# Tuning a helical minibinder against a phasin domain

The surface this binder covers is a stretch of helices rich in methionine and leucine, with polar and charged side chains scattered among them. It belongs to a phasin domain-containing protein from Oceanospirillaceae, and the binder is a 66-residue, two-helix miniprotein.

Target sequence: MYDQMKDSMKPMMDMAEINKKTAEKLISLQSQYVSDFVSSSLSQMKALTEVKDPKAAIEAQIRYMKEIEAKASDIAQQEISALSEAKAQLTLLMEKTLEELGDKDYLAEVQKVMQGFAKK

Starting binder: MRKAMLEFIIKYWLPNAKALDASAVEAAVAGGFSPEKVEEAAEKLEREQKEDAEMFKKRIDAIPNN

Predicted starting complex, target first:
């Protein structure tokens, strides 16, 4: 029905905006990580060309690998946080959509009926 | 009206929420988190998705068909 299609378009458009902003943040985080990784790798390569002691070279490589792991963990934490926020926004959007439909049609009467049926 | 909201949950909200949870699990794996903690978090997220979907479905089913 025409009215049902119109009502469903708003939540879909709001979901698309949430997904777009989330994708932009994730792309930004990945771009930052790639840039940092390339910079660190180049610095490590330069440092290794200057080291003549094999033990010092091994120690430098171990420190570099730990730094890379820490950066990967940090970016992952930020990505998880952004994804968690997006999920929270989607849930809030659904709750708001259901409330608007309830307020619009039968909130008081539905609550009275729900009280009688809510015994499962 | 009730069919339209059920379609919205099943076709749009639920797959979107599942994709976000899957992406978060993938990010945790790429970040080097322990496999045990990643698996535990993935199972918890899946249970929460099902609970939320059932809660929304119950709310929609409670709306009278007029």
């Amino acid at each position: 029905m025409y009215d049902q299609m119109k009502d469903s378009m708003k939540p879909m458009m709001d979901m698309a905006e949430i997904n777009k902003k989330t994708a932009e943040k994730l792309i930004s985080l990945q771009s930052q990580y790639v840039s940092d990784f390339v910079s660190s790798s180049l610095s490590q390569m330069k440092a290794l060309t200057e080291v003549k002691d094999p033990k010092a070279a091994i120690e430098a490589q171990i420190r570099y690998m730990k730094e890379i792991e820490a950066k990967a963990s940090d970016i992952a934490q930020q990505e998880i946080s952004a994804l968690s926020e997006a999920k929270a926004q989607l849930t809030l959007l659904m709750e708001k959509t259901l409330e608007e439909l309830g307020d619009k049609d039968y909130l008081a009467e539905v609550q009275k009926v729900m009280q009688g049926f809510a015994k499962k | 009206m009730r069919k339209a909201m059920l379609e919205f949950i099943i076709k749009y909200w639920l797959p979107n929420a599942k994709a976000l949870d899957a992406s978060a699990v993938e990010a945790a794996v790429a970040g080097g988190f322990s496999p045990e903690k990643v698996e535990e978090a993935a199972e918890k997220l899946e249970r929460e998705q099902k609970e939320d979907a059932e809660m929304f479905k119950k709310r929609i089913d409670a709306i009278p068909n007029n």

Nothing here is measured in a lab: all structures and effects are computed predictions. Each mutant is built on and compared with the reference, meaning the best design so far.

## 1. Positions 5 and 21

The first mutant changes methionine 5 to phenylalanine and aspartate 21 to valine, both in helix 1. Met5 rests on target Leu101, while Asp21 forms a salt bridge with target Lys87.

It ranks worse than the start. No reliable binding pose emerges, so the new contacts are unknown. Losing the charge pair is a plausible cost, but the bulkier ring could also contribute.

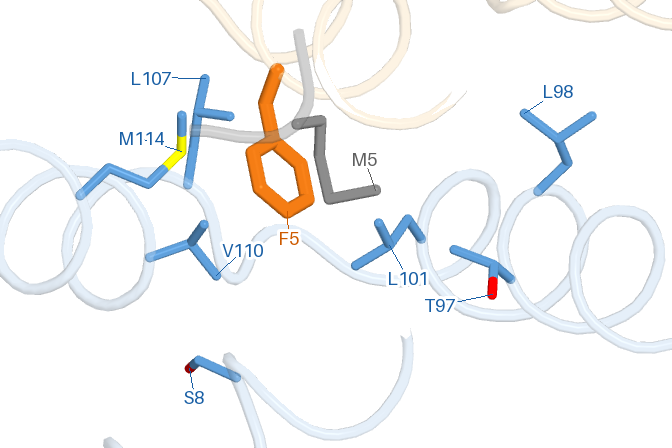
Methionine 5 to phenylalanine near target Thr97, Leu98 and Leu101, with the old side chain gray, the new one orange and target residues blue. In every panel, a dashed line is a polar contact in that particular model; the text goes by what most predictions agree on, which may be fewer bonds.

## 2. Positions 28 and 31

Further along helix 1 come alanine 28 to valine and glycine 31 to serine. Ala28 just grazes target Ile80, and Gly31 skims target Ala72, Ser73 and Ala76.

Predicted affinity falls sharply, and the binder cannot be placed with confidence. These small residues probably let the helices approach closely, leaving little room at one or both sites.

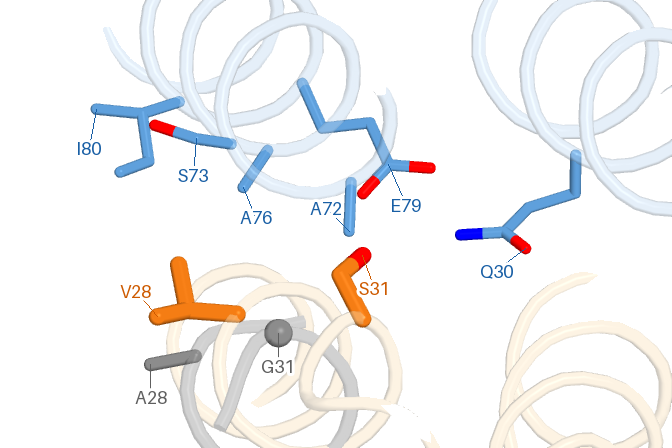
Glycine 31 to serine and alanine 28 to valine, opposite target Ala72, Ser73, Ala76 and Ile80.

## 3. Position 49

This mutant changes glutamine 49 to threonine in helix 2, where the glutamine makes only glancing contact with target Lys87.

The modelled interface improves greatly, making this the new reference. Thr49 hydrogen-bonds to Lys87, and the pose shifts. Binder Leu6 now meets target Thr97, Leu98 and Leu101, while binder Phe8 leaves target Pro11 and Met94, and binder Asn16 leaves target Met15. The gain may owe as much to this repacking as to the hydrogen bond.

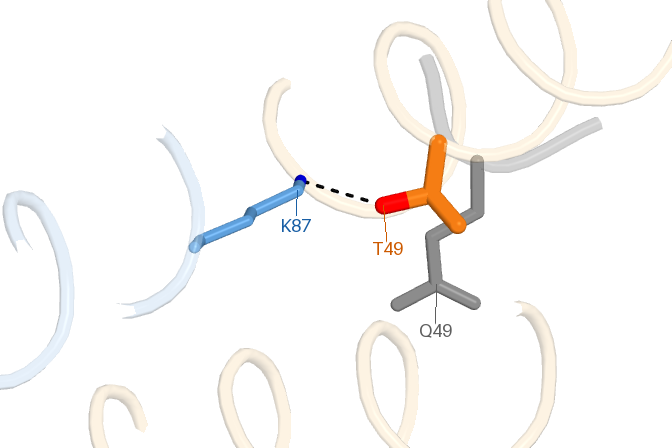
Glutamine 49 to threonine beside target Lys87.

## 4. Position 55

Also in helix 2, we have methionine 55 to arginine. The methionine only brushes target Glu95.

The ranking hardly moves, so the reference stays. Arg55 does form a salt bridge with Glu95, but the cost of stripping water from both charges may cancel their attraction.

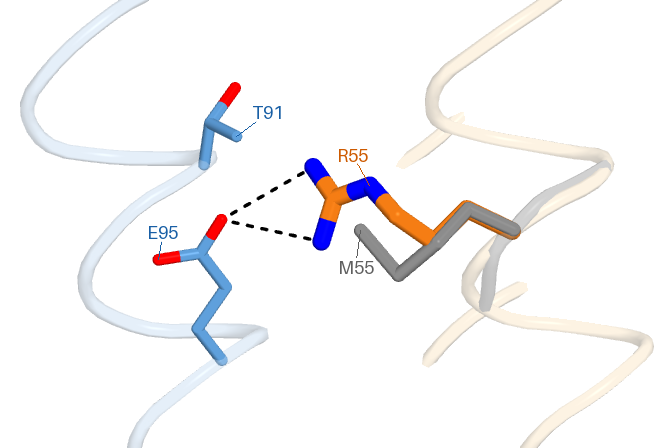
Methionine 55 to arginine near target Thr91 and Glu95.

## 5. Position 12

The replacement is tyrosine 12 to glutamate, removing a helix 1 ring that lies against target Met12 and Met15.

Predicted affinity is about the same, and the change is not kept. Glu12 retains only the Met12 contact. Binder Trp13 also loses target Met15, while binder Arg2 gains a salt bridge to target Asp105. Either these effects offset each other or the ring contributes little.

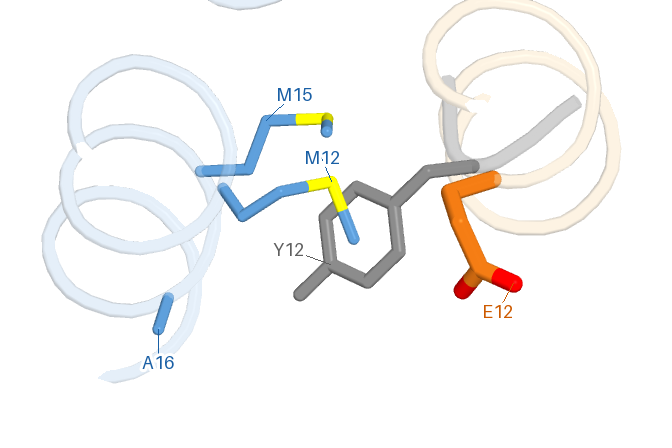
Tyrosine 12 to glutamate, with target Met12, Met15 and Ala16.

## 6. Positions 13 and 63

Here tryptophan 13 to tyrosine accompanies isoleucine 63 to glutamine. From helix 1, Trp13 nestles among target Met15, Leu90 and Met94, while Ile63 in the terminal loop touches target Gly102.

The mutant ranks level with the reference, which stands. Both new residues preserve those contacts, Tyr13 adds a hydrogen bond to target Thr91, and binder Arg2 pairs with target Asp105. Another aromatic ring appears able to cover this hydrophobic patch.

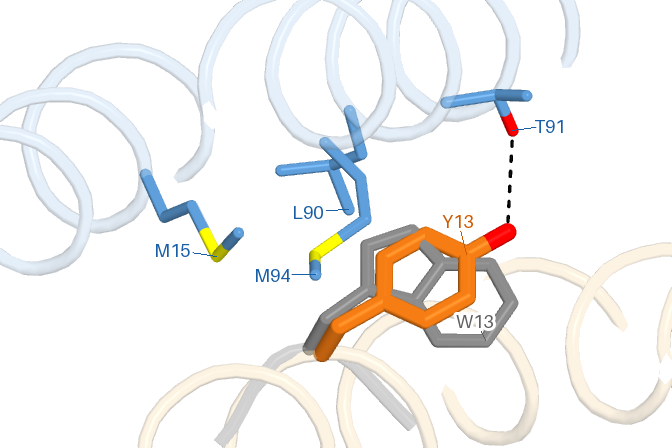
Tryptophan 13 to tyrosine among target Met15, Leu90, Thr91 and Met94.

## 7. Position 16

Changing asparagine 16 to histidine alters a helix 1 residue that hydrogen-bonds to target Asn19.

This is expected to be a weaker binder. His16 keeps the hydrogen bond and also presses against Asn19, so the contacts do not explain the drop. Perhaps the ring fits less comfortably than the compact amide.

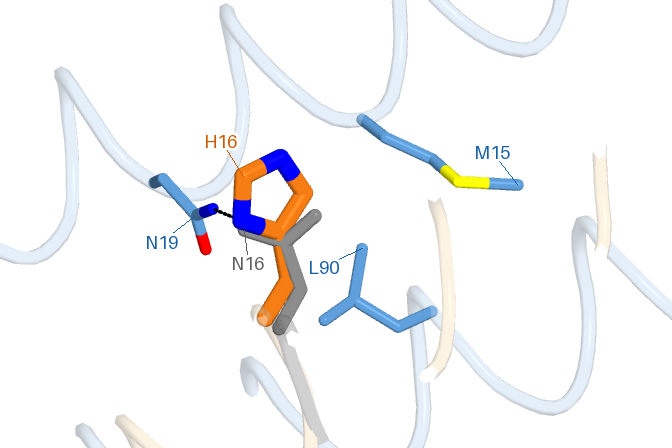
Asparagine 16 to histidine near target Met15, Asn19 and Leu90.

## 8. Positions 21 and 59

This mutant combines aspartate 21 to serine with arginine 59 to isoleucine. Asp21 pairs with target Lys87, and Arg59 in helix 2 lies on target Leu98 while forming a salt bridge with target Asp103.

The pair is predicted to destabilize the complex severely. Ser21 hydrogen-bonds to Lys87, and Ile59 contacts target Leu98, Val110 and Val113. Losing both original salt bridges is a likely cause, even though binder Glu48 picks up Lys87, but the two replacements cannot be judged separately.

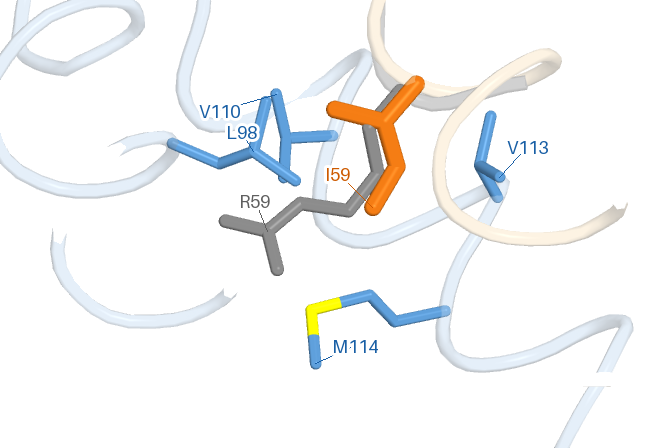
Arginine 59 to isoleucine near target Leu98, Val110 and Val113, with the old binder laid onto the new pose.

## 9. Positions 1 and 10

The replacements are methionine 1 to serine and isoleucine 10 to phenylalanine. In the reference, the terminal Met1 has no persistent target contact, and Ile10 in helix 1 touches target Met94.

Predicted affinity rises, and both join Thr49 in the new reference. Ser1 still has no steady partner, while Phe10 sits on Met94. Binder Trp13 gains target Thr91 and binder Arg2 bridges to target Asp105, although binder Ile9 loses Met94. Aromatic rings pack well against methionine, which makes Phe10 a plausible contributor, but neither replacement is tested alone.

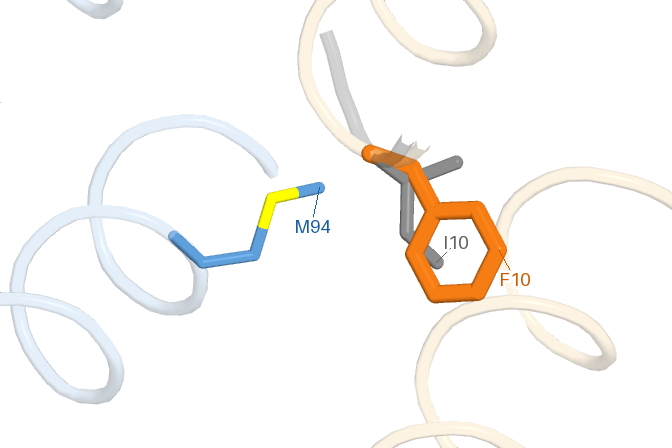
Isoleucine 10 to phenylalanine beside target Met94.

## 10. Position 55

Methionine 55 to arginine returns on the updated reference, where Met55 still scarcely reaches target Glu95.

The modelled interface is essentially as good as before, and methionine stays. The salt bridge to Glu95 forms again, so two backgrounds now suggest that this charge pair brings little net benefit.

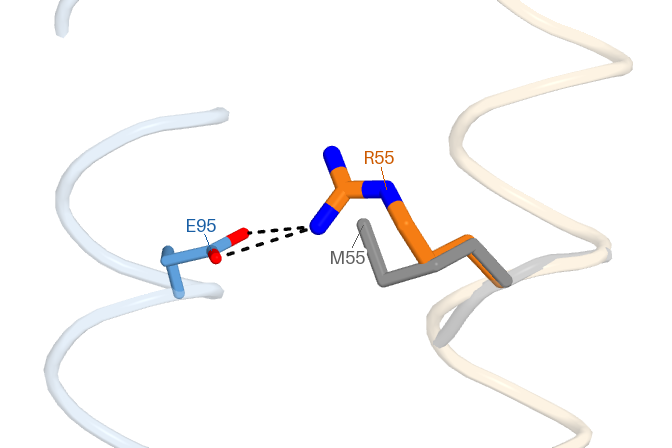
Methionine 55 to arginine facing target Glu95.

## 11. Position 12

Next is tyrosine 12 to threonine, at the site touching target Met12 and Met15.

Predicted affinity holds steady, leaving the reference in place. Thr12 reaches both methionines, though binder Trp13 loses target Met15. A large aromatic side chain seems unnecessary at position 12.

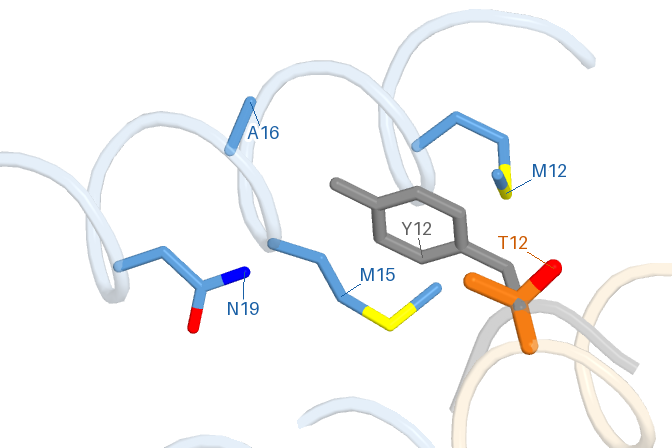
Tyrosine 12 to threonine near target Met12, Met15, Ala16 and Asn19.

## 12. Positions 12 and 33

Tyrosine 12 to glutamine is paired with phenylalanine 33 to methionine. Tyr12 contacts the same two methionines, and Phe33, in the loop between the helices, leans on target Gln77 and Ile80.

The mutant ranks about the same and is not carried forward. Gln12 keeps only target Met12, and Met33 has no lasting target contact. Both rings may be dispensable, although new contacts from binder Arg2 to target Lys104 and binder Asn16 to target Leu90 could be compensating.

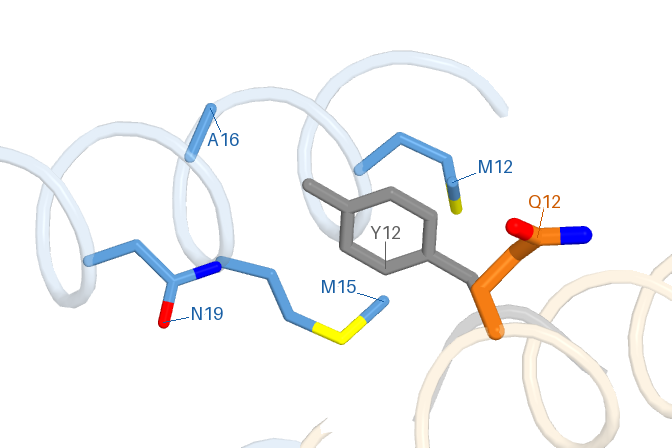
Tyrosine 12 to glutamine near target Met12, Met15, Ala16 and Asn19.

## 13. Position 20

In helix 1, the change is leucine 20 to tryptophan. The leucine sits against target Ala86, Lys87 and Leu90.

The modelled interface deteriorates. Trp20 hydrogen-bonds to target Asn19 and touches target Thr22, Leu83 and Ala86, but gives up Lys87 and Leu90. The large ring probably cannot fit where leucine does, and its new contacts seem a poor exchange.

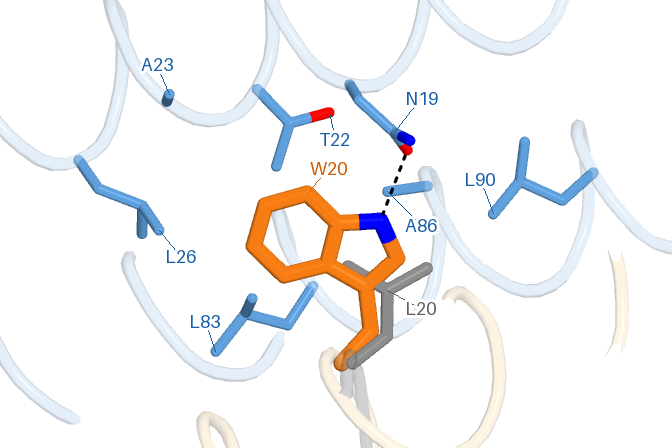
Leucine 20 to tryptophan among target Asn19, Thr22, Leu83, Ala86 and Leu90.

## 14. Position 13

This mutant changes tryptophan 13 to glutamate. In the current reference, the ring contacts target Met15, Leu90, Thr91 and Met94.

A much weaker binder is expected, and no trustworthy pose is found. The likely reason is that a short, charged side chain leaves this largely nonpolar patch unfilled and is costly to bury.

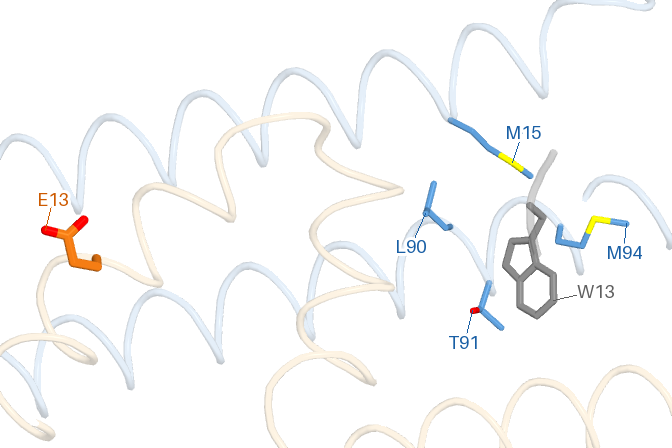
Tryptophan 13 to glutamate near target Met15, Leu90, Thr91 and Met94, with the mutant laid onto the earlier design's pose.

## 15. Position 23

Serine 23 to leucine enlarges a helix 1 residue that touches target Leu83.

Predicted stability is roughly unchanged, so serine remains. Leu23 contacts that same leucine and nothing more, suggesting that the extra hydrophobic bulk finds little to cover.

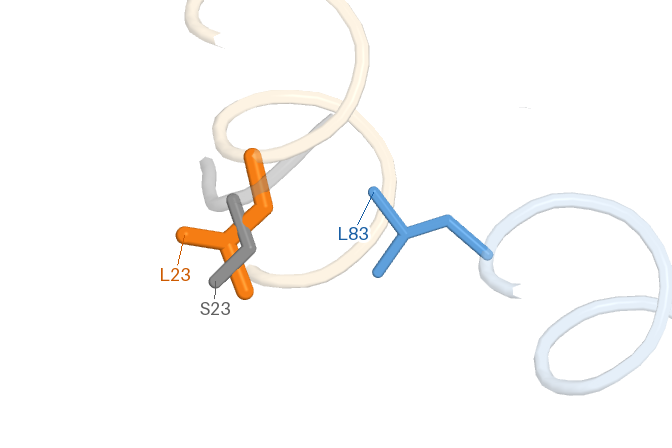
Serine 23 to leucine beside target Leu83.

## 16. Positions 20 and 45

Here leucine 20 to isoleucine comes with leucine 45 to glutamate. Leu20 contacts target Ala86, Lys87 and Leu90, while Leu45 in helix 2 only grazes Lys87.

Predicted affinity falls. Ile20 trades target Leu90 for Leu83, and Glu45 makes a salt bridge and a backbone hydrogen bond with Lys87. Contacts also rearrange near the binder's N terminus, where Arg2 loses target Asp105. Both position 20 mutants lose Leu90, hinting that this contact matters, though Glu45 may share the responsibility.

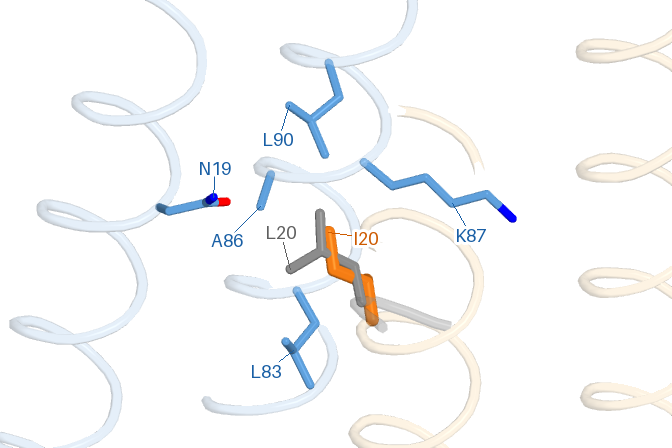
Leucine 20 to isoleucine among target Leu83, Ala86, Lys87 and Leu90.

## 17. Positions 13 and 16

This mutant joins tryptophan 13 to valine with asparagine 16 to histidine. Trp13 spans target Met15, Leu90, Thr91 and Met94, and Asn16 hydrogen-bonds to target Asn19.

It ranks far worse. In a shifted pose, Val13 keeps all those partners except Thr91, His16 retains the hydrogen bond and touches target Met15, and binder Leu6 loses target Thr97 and Leu98. Histidine alone is already unfavorable on the earlier reference, but the larger drop suggests that valine is also too small to replace the ring.

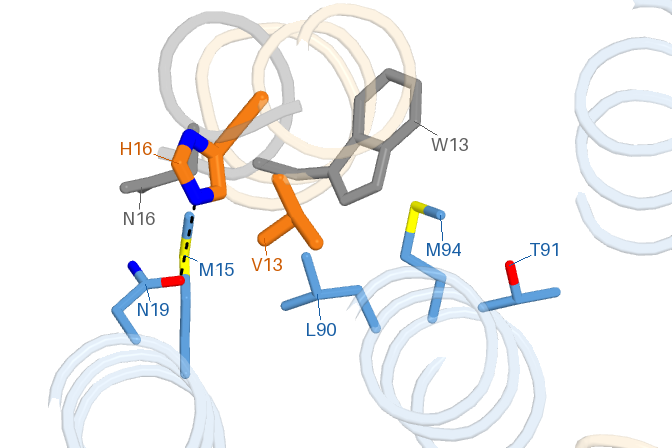
Tryptophan 13 to valine and asparagine 16 to histidine, with target Met15, Asn19, Leu90, Thr91 and Met94.

## What this target wants from a binder

The best design is mutant 9, which ranks far better than the start. It carries methionine 1 to serine, isoleucine 10 to phenylalanine and glutamine 49 to threonine.

Final binder: SRKAMLEFIFKYWLPNAKALDASAVEAAVAGGFSPEKVEEAAEKLERETKEDAEMFKKRIDAIPNN

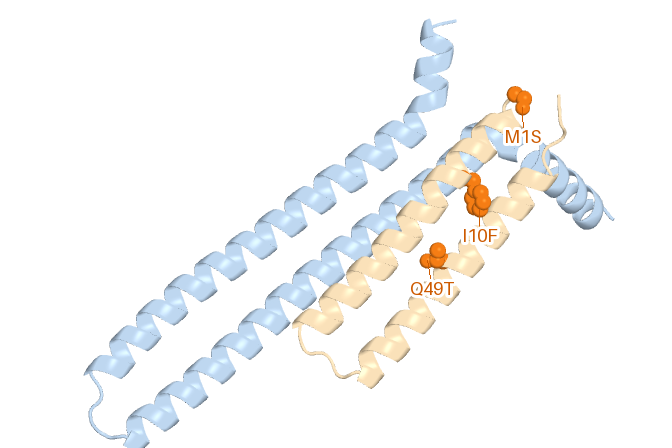
The whole final complex, with the target pale blue, the binder pale orange and side chains that differ from the start as orange spheres.

The predictions favor a well-fitted hydrophobic core: an aromatic residue at binder position 13 over target Met15, Leu90 and Met94, and leucine at position 20 reaching Leu90. Binder Leu6, Phe10, Phe56 and Ile60 extend this cover across target Met94 to Leu101, although none is tested individually.

Around that core, they favor threonine at 49 facing target Lys87 and asparagine at 16 facing target Asn19. Evidence from paired replacements also supports keeping binder Asp21 and Arg59 for their salt bridges, and very small residues at 28 and 31.

Binder positions 12, 23, 33, 55 and 63 tolerate the replacements tried. The predictions argue against a charged or small residue at 13, a bulky ring or possibly a beta-branched side chain at 20, and histidine at 16. An added salt bridge or hydrogen bond does not by itself mean higher predicted affinity.